The target is D-ribose pyranase from Blautia, an enzyme that interconverts the ring forms of ribose; the chain used here may be a single domain of it.

Target sequence: MRKTGLLNTAIIKEISAIGHTQYLIIGDAGLPIPKDTLLIDLALKSGVPSFLETAEAVLDEMVVEHCYLADEIKEKNKKLNTEIGKLTENIACDYIMHEELKKMSEYARVIIRTGETSPFANIVLVAGVNF

The starting design is a helical minibinder of 88 residues: GLSREERLEEEIEETHEEIQEAWEEQFAEMQELKEEYYERLEEEGLSGKDIERIKRETKRQKEKLRKENRKEMRKLHRRLKKLRRALQ

Co-folded model of the target and the binder:
């Protein structure tokens, strides 16, 4: 019996299957989705689900060794940058240009799209190891 | 020859290739470490102390590899930022 929290079976499947050093992306509603990348589209309507609630649910279930955020979030979305920083405070995190994050999306194991409408609300979660 | 802009664009593309190669290499290195770890645990005649030693050694190797990989990625991304600024 699973605890409360993440219920989405498609996401649970991908988290269970993702190999160490592979990564997934949780993105805002505007993130371009590459044609060959698996998409789990959670976007229901503007703002729903939020980036933060989605990230929290995934982080509760996934072993993450490293994360990436866009540099632009620091100036263009300061409030969200602060909040995601709290969720990832025990994970090594680096900031890269948003253009590089979009390039990484071409090689992501899966992209989880939220309804988040604030800018630069995207995070790369690099899978950790359990051995 | 290549113009200044063309040289910068070529370096950016080369750096993107290096980043992709680094991800592939990091994945392969960690896979090798995982395989070595389980092969060592399957050896005959291991004591509990031997198992504990193997776990400690593997943990140190994992930490070293992660640290080196993060350093390499940071260097490549800093280089990209520098190249893109020069192109502006």
């Amino acid at each position: 019996m699973r605890k409360t929290g993440l219920l989405n079976t498609a996401i649970i499947k991908e988290i269970s299957a993702i190999g160490h050093t592979q990564y997934l992306i949780i993105g805002d509603a505007g993130l371009p989705i590459p044609k060959d990348t698996l998409l789990i589209d959670l976007a229901l309507k503007s703002g729903v689900p939020s980036f933060l609630e989605t990230a929290e649910a995934v982080l509760d279930e996934m072993v993450v060794e490293h994360c990436y955020l866009a540099d632009e979030i620091k100036e263009k979305n300061k409030k969200l940058n602060t909040e995601i920083g709290k969720l990832t405070e025990n994970i090594a995190c680096d900031y890269i240009m948003h253009e590089e994050l979009k390039k990484m999306s071409e090689y992501a194991r899966v992209i989880i799209r939220t309804g988040e409408t604030s800018p630069f609300a995207n995070i790369v979660l690099v899978a950790g190891v359990n051995f | 020859g290549l113009s200044r802009e063309e040289r910068l664009e070529e370096e950016i593309e080369e750096t993107h290739e290096e980043i992709q190669e680094a991800w592939e290499e990091q994945f392969a290195e960690m896979q090798e470490l995982k395989e070595e770890y389980y092969e060592r645990l399957e050896e005959e005649g291991l004591s509990g102390k031997d198992i504990e030693r193997i776990k400690r050694e593997t943990k140190r190797q994992k930490e070293k590899l992660r640290k080196e990989n993060r350093k390499e990625m940071r260097k490549l991304h800093r280089r990209l930022k520098k190249l893109r600024r020069a192109l502006q």

The site spans strands, helices and loops. Binder helix 1 runs past target K103, Y107, Y68 and H20, while helix 2 faces target E65, H66, D94, I96 and E100. Both helices meet the target's last residue, F131. All structures and binding changes described here are computational predictions, not observations. Substitutions are always in the binder, and target residues are labelled as such.

## Mutant 1: F27Y

Here F27Y is examined, and predicted binding is enhanced. Both rings only graze target H20 and T21 from helix 1, but binder W23 and Q26 now rest against target T21. The hydroxyl may suit this polar edge, though it makes no evident hydrogen bond. F27Y is carried forward.

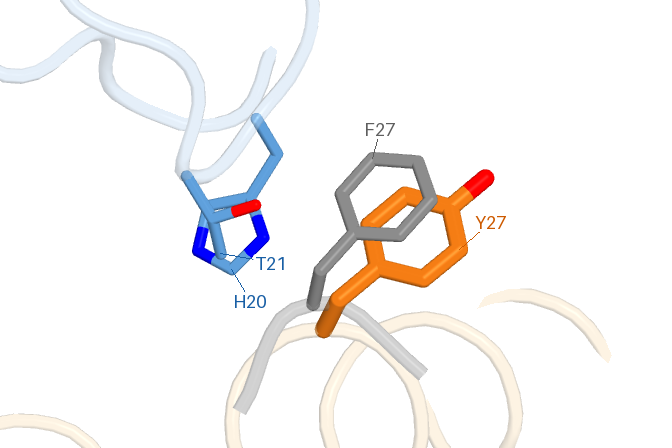
F27Y beside target H20 and T21, with the old side chain gray, the new one orange and target residues blue. Dashes in these pictures mark polar contacts in a single prediction; a bond that most other predictions lack is treated as absent in the text.

## Mutant 2: R70K

R70K presumably makes the binder far inferior to the running best. On helix 2, R70 lies against target H66 and A92; with lysine, no reliable pose is found. The charge is preserved, so arginine's reach or flat guanidinium may be what matters.

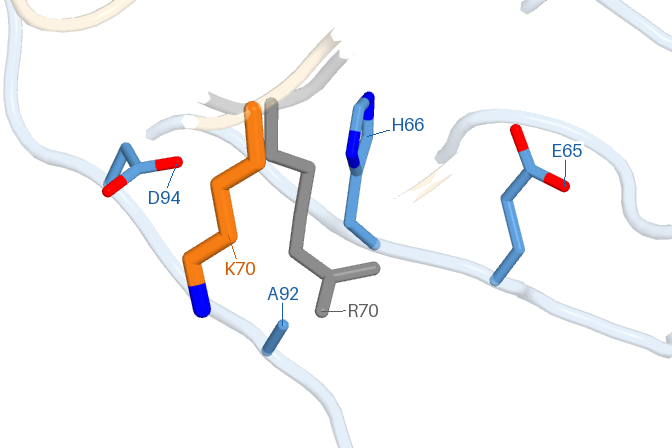
R70K overlaid on the earlier pose, near target E65, H66, A92 and D94.

## Mutant 3: L33F

Following L33F, predicted binding is greatly reduced. Either side chain contacts target F131, but binder Q26 loses touch with target T21. The bulkier ring may nudge helix 1, although the contacts hardly explain so large a drop.

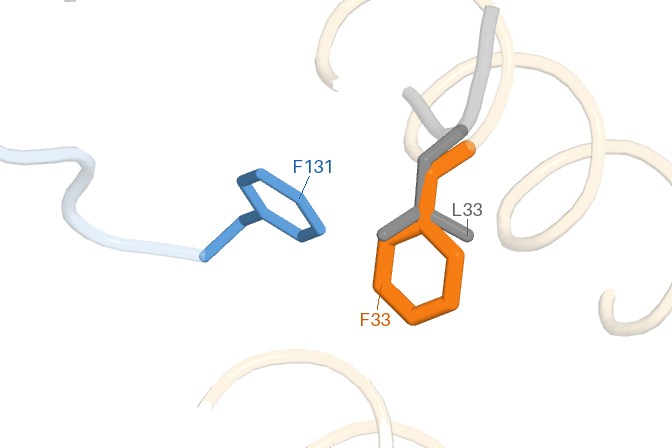
L33F next to target F131.

## Mutant 4: E13D/E24Q

Here E13D/E24Q is examined, and modelled binding improves. Neither helix 1 position holds a steady target contact before or after, so the interface offers no explanation and neither substitution can be singled out. Both are kept.

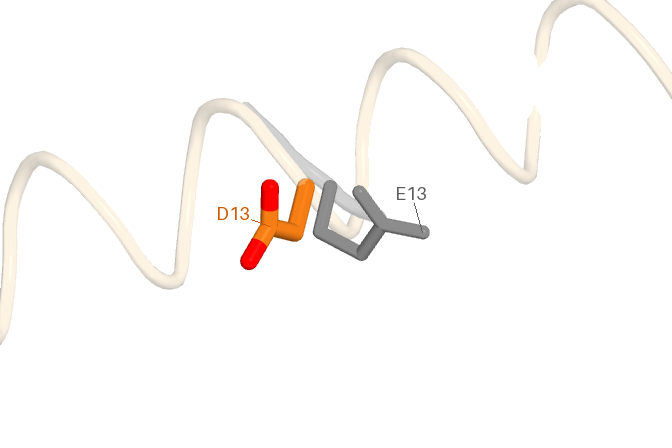
E13D, with no target residue close enough to draw.

## Mutant 5: Q20I/Q26Y/R74H

Q20I/Q26Y/R74H is expected to bind far worse than the running best. I20 still touches target Y107, and Y26 adds a hydrogen bond to target E65. H74, however, trades the salt bridge with target D94 for a hydrogen bond. Binder W23, Y38 and R70 also lose contact with target Y23, F131 and A92, respectively. The lost charge pair is a plausible cause, but it is not tested alone.

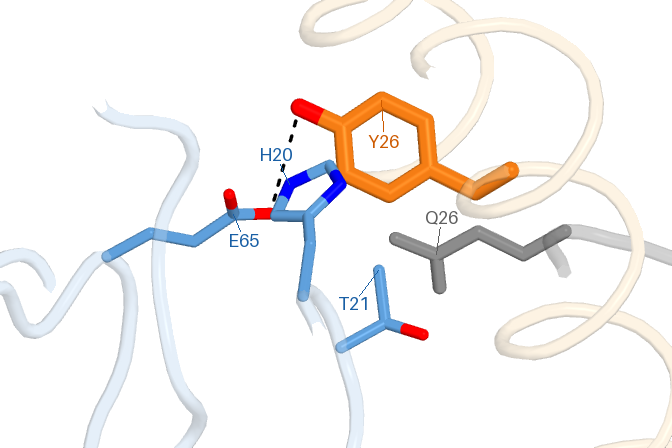
Q26Y among target H20, T21 and E65.

## Mutant 6: Y27L/Q31Y

Following Y27L/Q31Y, computed binding is reduced. Y27 lies against target H20 and T21 in the running best, whereas L27 only brushes them. Y31 gives up glutamine's faint contact with target H20. Poorer coverage of this edge may be responsible, through either substitution.

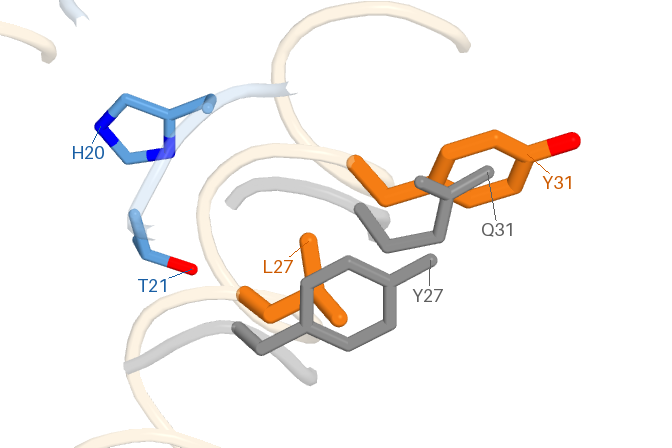
Y27L/Q31Y near target H20 and T21.

## Mutant 7: H77F

Here H77F is examined, and predicted binding is essentially unaffected. On helix 2, phenylalanine keeps histidine's contacts with target I96 and E100 and adds target Y68 and M104, while binder R84 reaches target E99. The ring suits this largely hydrophobic patch, yet more contact brings no clear gain. The running best keeps H77.

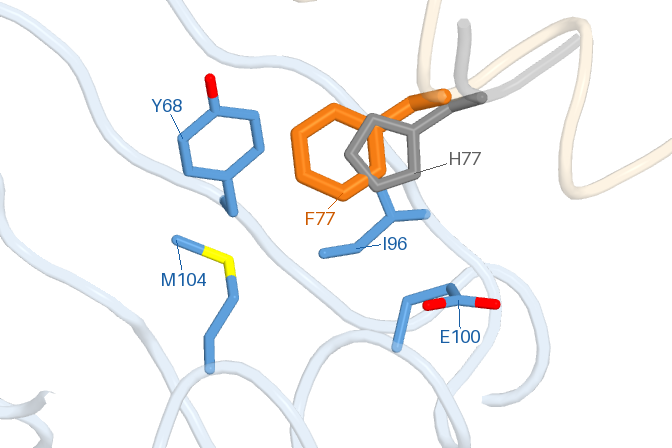
H77F among target Y68, I96, E100 and M104.

## Mutant 8: R70F/K81L

R70F/K81L presumably leaves the binder far inferior to the running best. R70 had contacted target H66 and A92, while K81 had formed a salt bridge with target D71 and touched target M97. The mutant has no dependable pose. Removing two positive charges opposite an acidic surface may hurt, though R70K shows that position 70 is sensitive even when charge is kept.

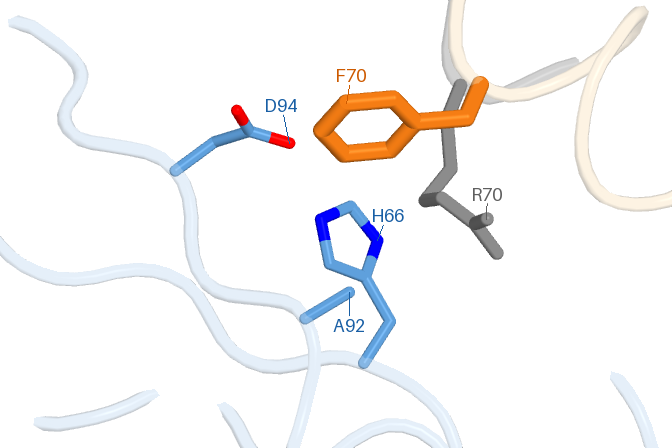
R70F overlaid on the earlier pose, near target H66, A92 and D94.

## Mutant 9: L33K/K34R

Following L33K/K34R, predicted binding falls sharply. Both original helix 1 residues lean on target F131, and the mutant cannot be placed with confidence. A charge in place of leucine may suit that ring poorly, but K34R could also contribute.

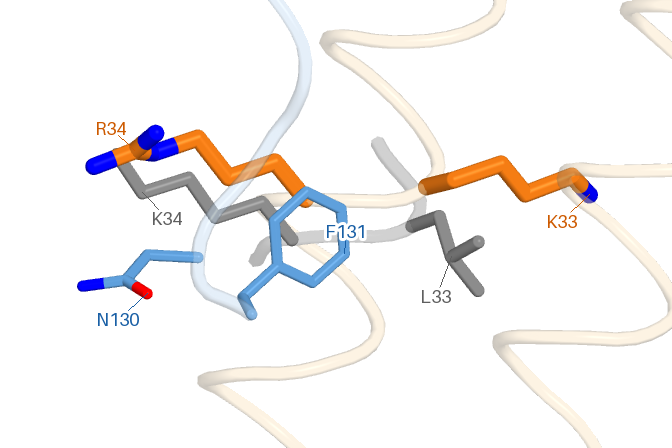
L33K/K34R near target N130 and F131.

## Mutant 10: H16K

Here H16K is examined, and modelled binding is greatly diminished. On helix 1, H16 hydrogen-bonds to target E100 and lies against target K103; lysine yields no trustworthy pose. A compact, mostly neutral ring probably fits between these opposite charges better than a long cation that could repel target K103.

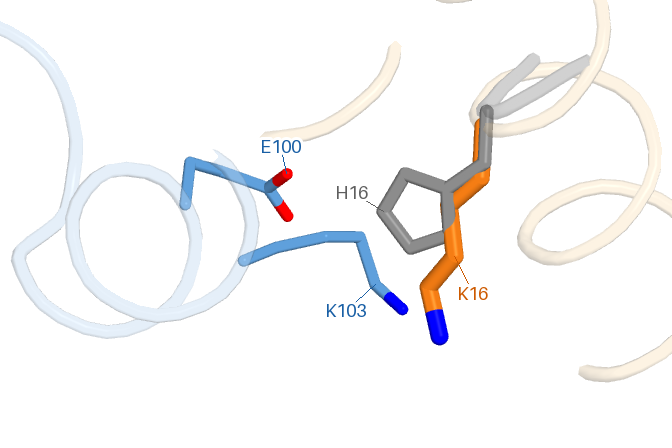
H16K overlaid on the earlier pose, beside target E100 and K103.

## Mutant 11: Y37M

Y37M is expected to bind far worse than the running best. Y37 meets target F131 from helix 1, and with methionine the placement becomes uncertain. A flexible hydrophobic chain seems a poor replacement for ring-to-ring contact.

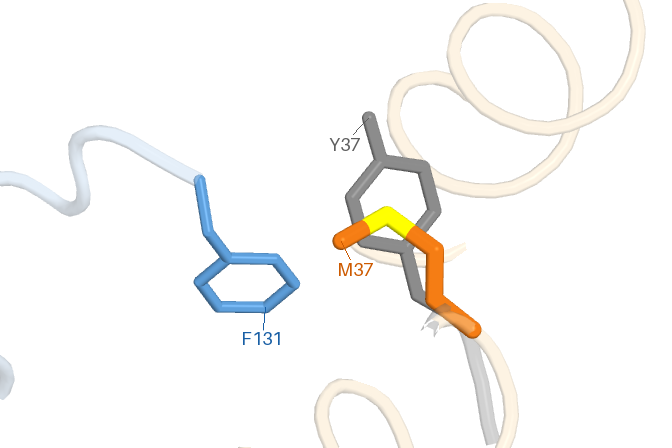
Y37M near target F131.

## Mutant 12: M30V/Q31P/H77D

Following M30V/Q31P/H77D, computed binding is greatly reduced, and no convincing pose emerges. Valine lacks the reach with which M30 spans target H20, V129 and F131. Proline could disrupt helix 1, and D77 would bring a negative charge near target E100. Any of these might be responsible.

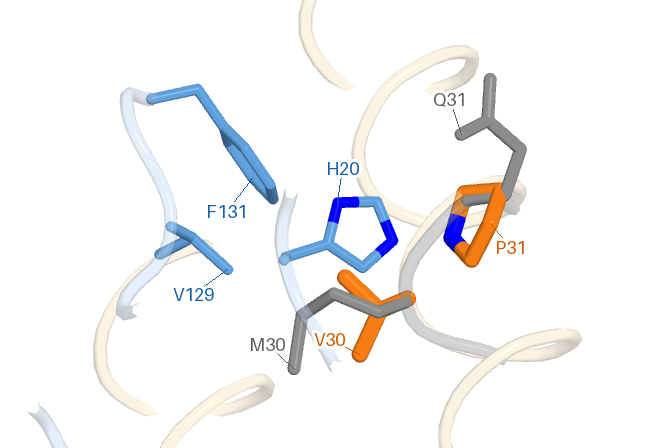
M30V/Q31P overlaid on the earlier pose, near target H20, V129 and F131.

## Mutant 13: M30K

Here M30K is examined, and predicted binding is greatly diminished. The pose shifts: K30 keeps target V129, leaves target H20 and F131, and forms a salt bridge with target E65. Binder R66 loses its own bridge to that glutamate. The lysine apparently takes over an existing partner at the cost of methionine's hydrophobic packing.

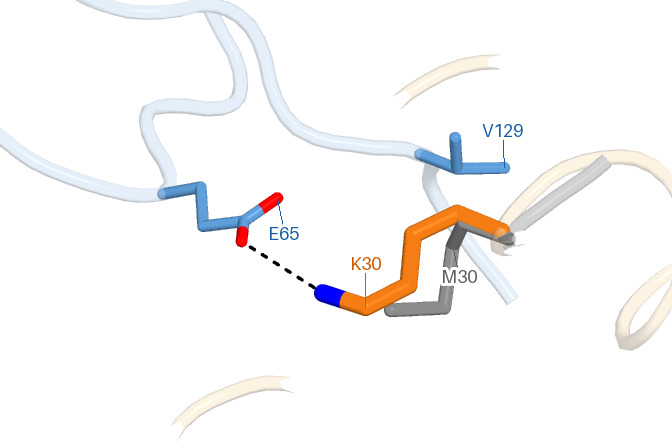
M30K with target E65 and V129, the old binder overlaid on the new pose.

## Mutant 14: R74K

R74K presumably makes the binder superior to the running best. The helix 2 salt bridge to target D94 survives. Binder Q26 gains a hydrogen bond to target E65, and binder R70 and R84 reach target D94 and E99, respectively, although contacts with target Y23, Y107 and V129 are lost. The slimmer cation may leave R70 more room. R74K is carried forward.

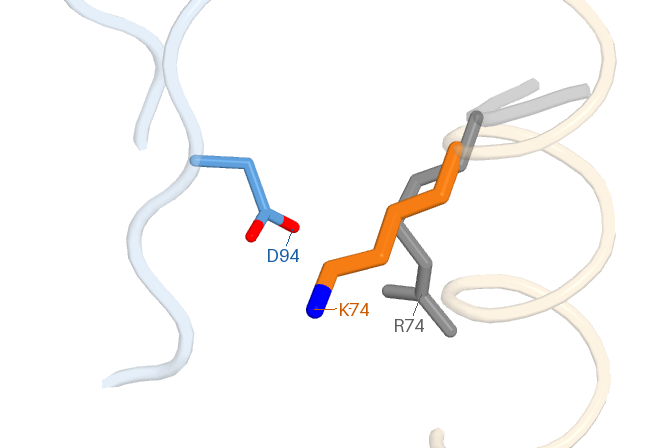
R74K beside target D94.

## Mutant 15: Q31L

Following Q31L, predicted binding drops steeply. Q31 has no steady target contact at this stage, whereas leucine touches target V129. Meanwhile binder W23 exchanges target Y68 for target E65, and binder M30 loses target H20. The new hydrophobic contact may pull helix 1 away from a better seating.

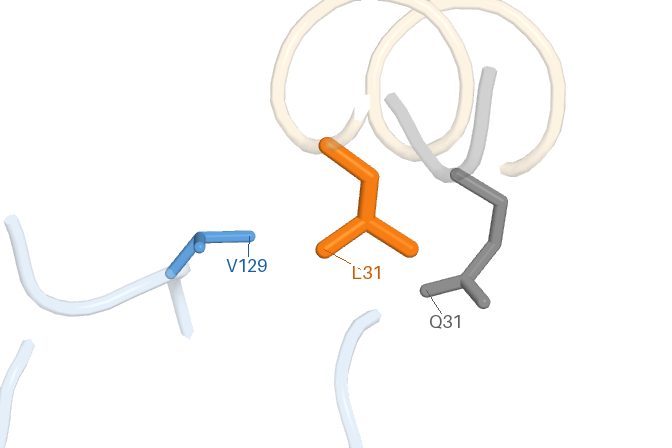
Q31L next to target V129.

## Mutant 16: K34A

Here K34A is examined, and modelled binding is greatly diminished. K34 rests on target F131, but the mutant adopts a different pose, with A34 against target H20. Lysine's long aliphatic stem probably helps hold the target's terminal ring in place.

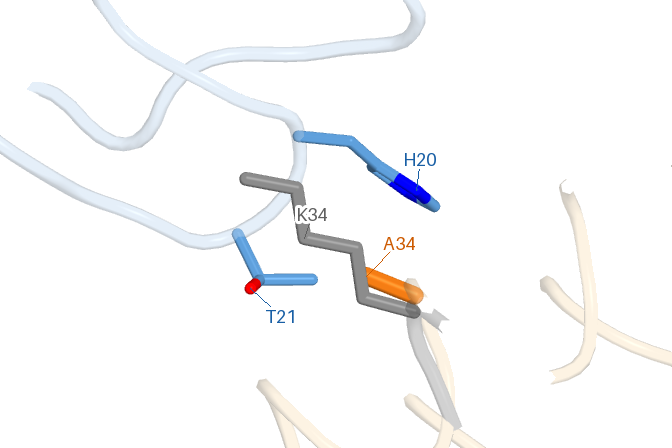
K34A with target H20 and T21, the old binder overlaid on the new pose.

## Mutant 17: Y38S

Y38S is expected to be far inferior to the running best in binding. Y38 is another helix 1 neighbor of target F131, and serine leaves no reliable pose. Losing the ring may open the pocket around that residue or destabilize the binder itself.

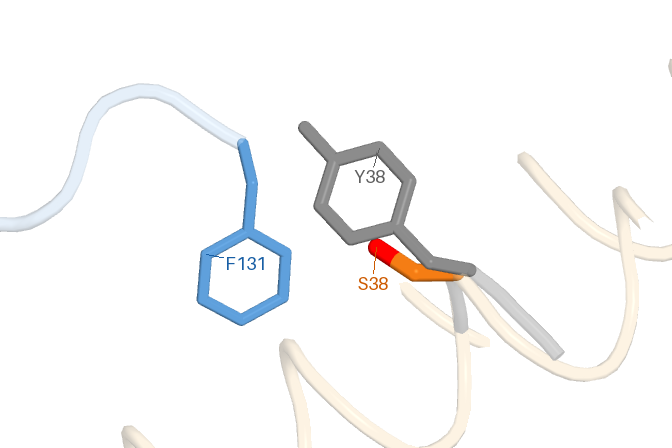
Y38S overlaid on the earlier pose, near target F131.

## Mutant 18: Q20L

Following Q20L, computed binding is greatly reduced, and the pose is uncertain. Q20, on helix 1, has no steady target contact in the running best, so the contacts do not explain the loss. Together with the mutant containing Q20I, it hints at a preference for a polar side chain.

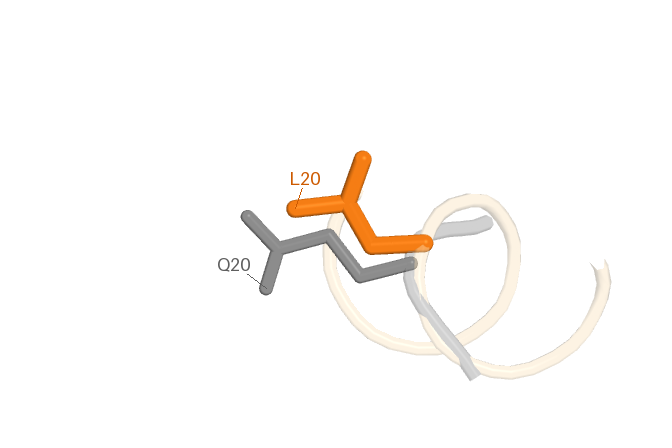
Q20L overlaid on the earlier pose, with no target residue close enough to draw.

## Mutant 19: Q26H/K59E/H77F

Here Q26H/K59E/H77F is examined, and predicted binding is enhanced. H26 keeps the hydrogen bond to target E65 and adds packing against target H20 and T21. E59, replacing a lysine with no steady contact, just grazes target F131. F77 extends from target I96 to target Y68, E100 and M104.

Elsewhere, binder D13 gains a salt bridge with target K103 and binder Q20 a hydrogen bond to target Y23, while binder L33 and R70 lose target F131 and D94, respectively. H77F alone made little difference on an earlier background, so the gain may come from its partners or from the combination. All three are kept.

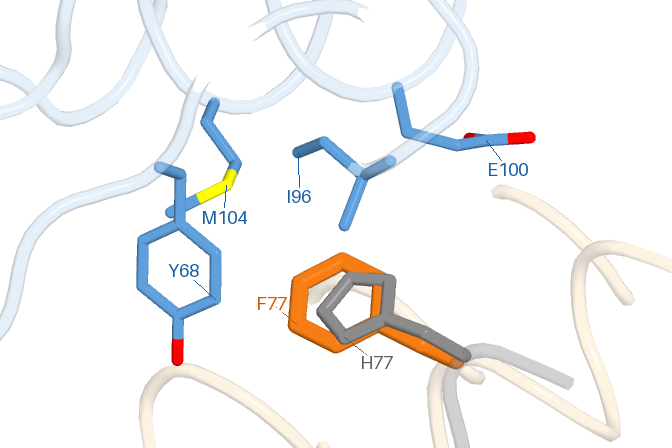
H77F with target Y68, I96, E100 and M104.

## What the predictions favor

Mutant 19 is the best design overall, with a confidently modelled interface and far better predicted binding than the start. It carries E13D/E24Q/Q26H/F27Y/K59E/R74K/H77F.

Final sequence: GLSREERLEEEIDETHEEIQEAWQEHYAEMQELKEEYYERLEEEGLSGKDIERIKRETERQKEKLRKENRKEMKKLFRRLKKLRRALQ

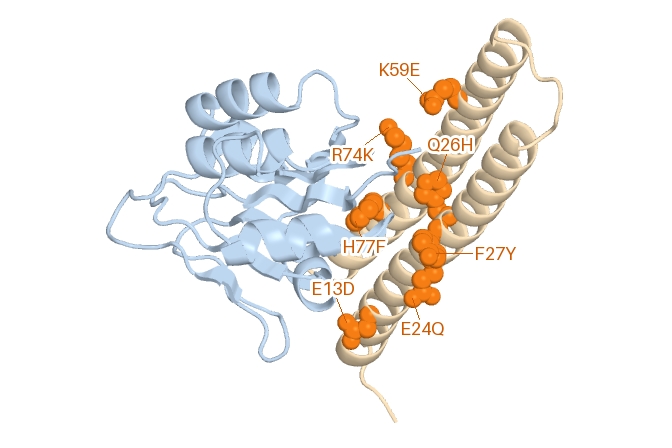
The final complex, with the target pale blue, the binder pale orange and side chains that differ from the start as orange spheres.

The predictions favor enclosing target F131 with long or aromatic side chains: binder M30, K34 and Y37, supported by T58 and K62. Nearby L33 and Y38 are also best retained. Binder Y27 and H26 cover target H20 and T21 with polar rings. Binder W23 and F77 occupy the hydrophobic surface around target Y68, though W23 is never varied and histidine serves about as well at 77.

Along helix 2, the target's acids are matched by cations: binder R66 with target E65, K74 with target D94, and R84 with target E100. Shape counts as well as charge, since arginine is favored at binder position 70 and lysine at 74. Binder H16 suits the space between target E100 and K103.

The predictions argue against shrinking the side chains around target F131, phenylalanine at binder position 33, lysine at 16 or 30, and leucine in place of glutamine at 20 or 31. A new contact is no guarantee of better predicted binding, especially when it displaces existing ones.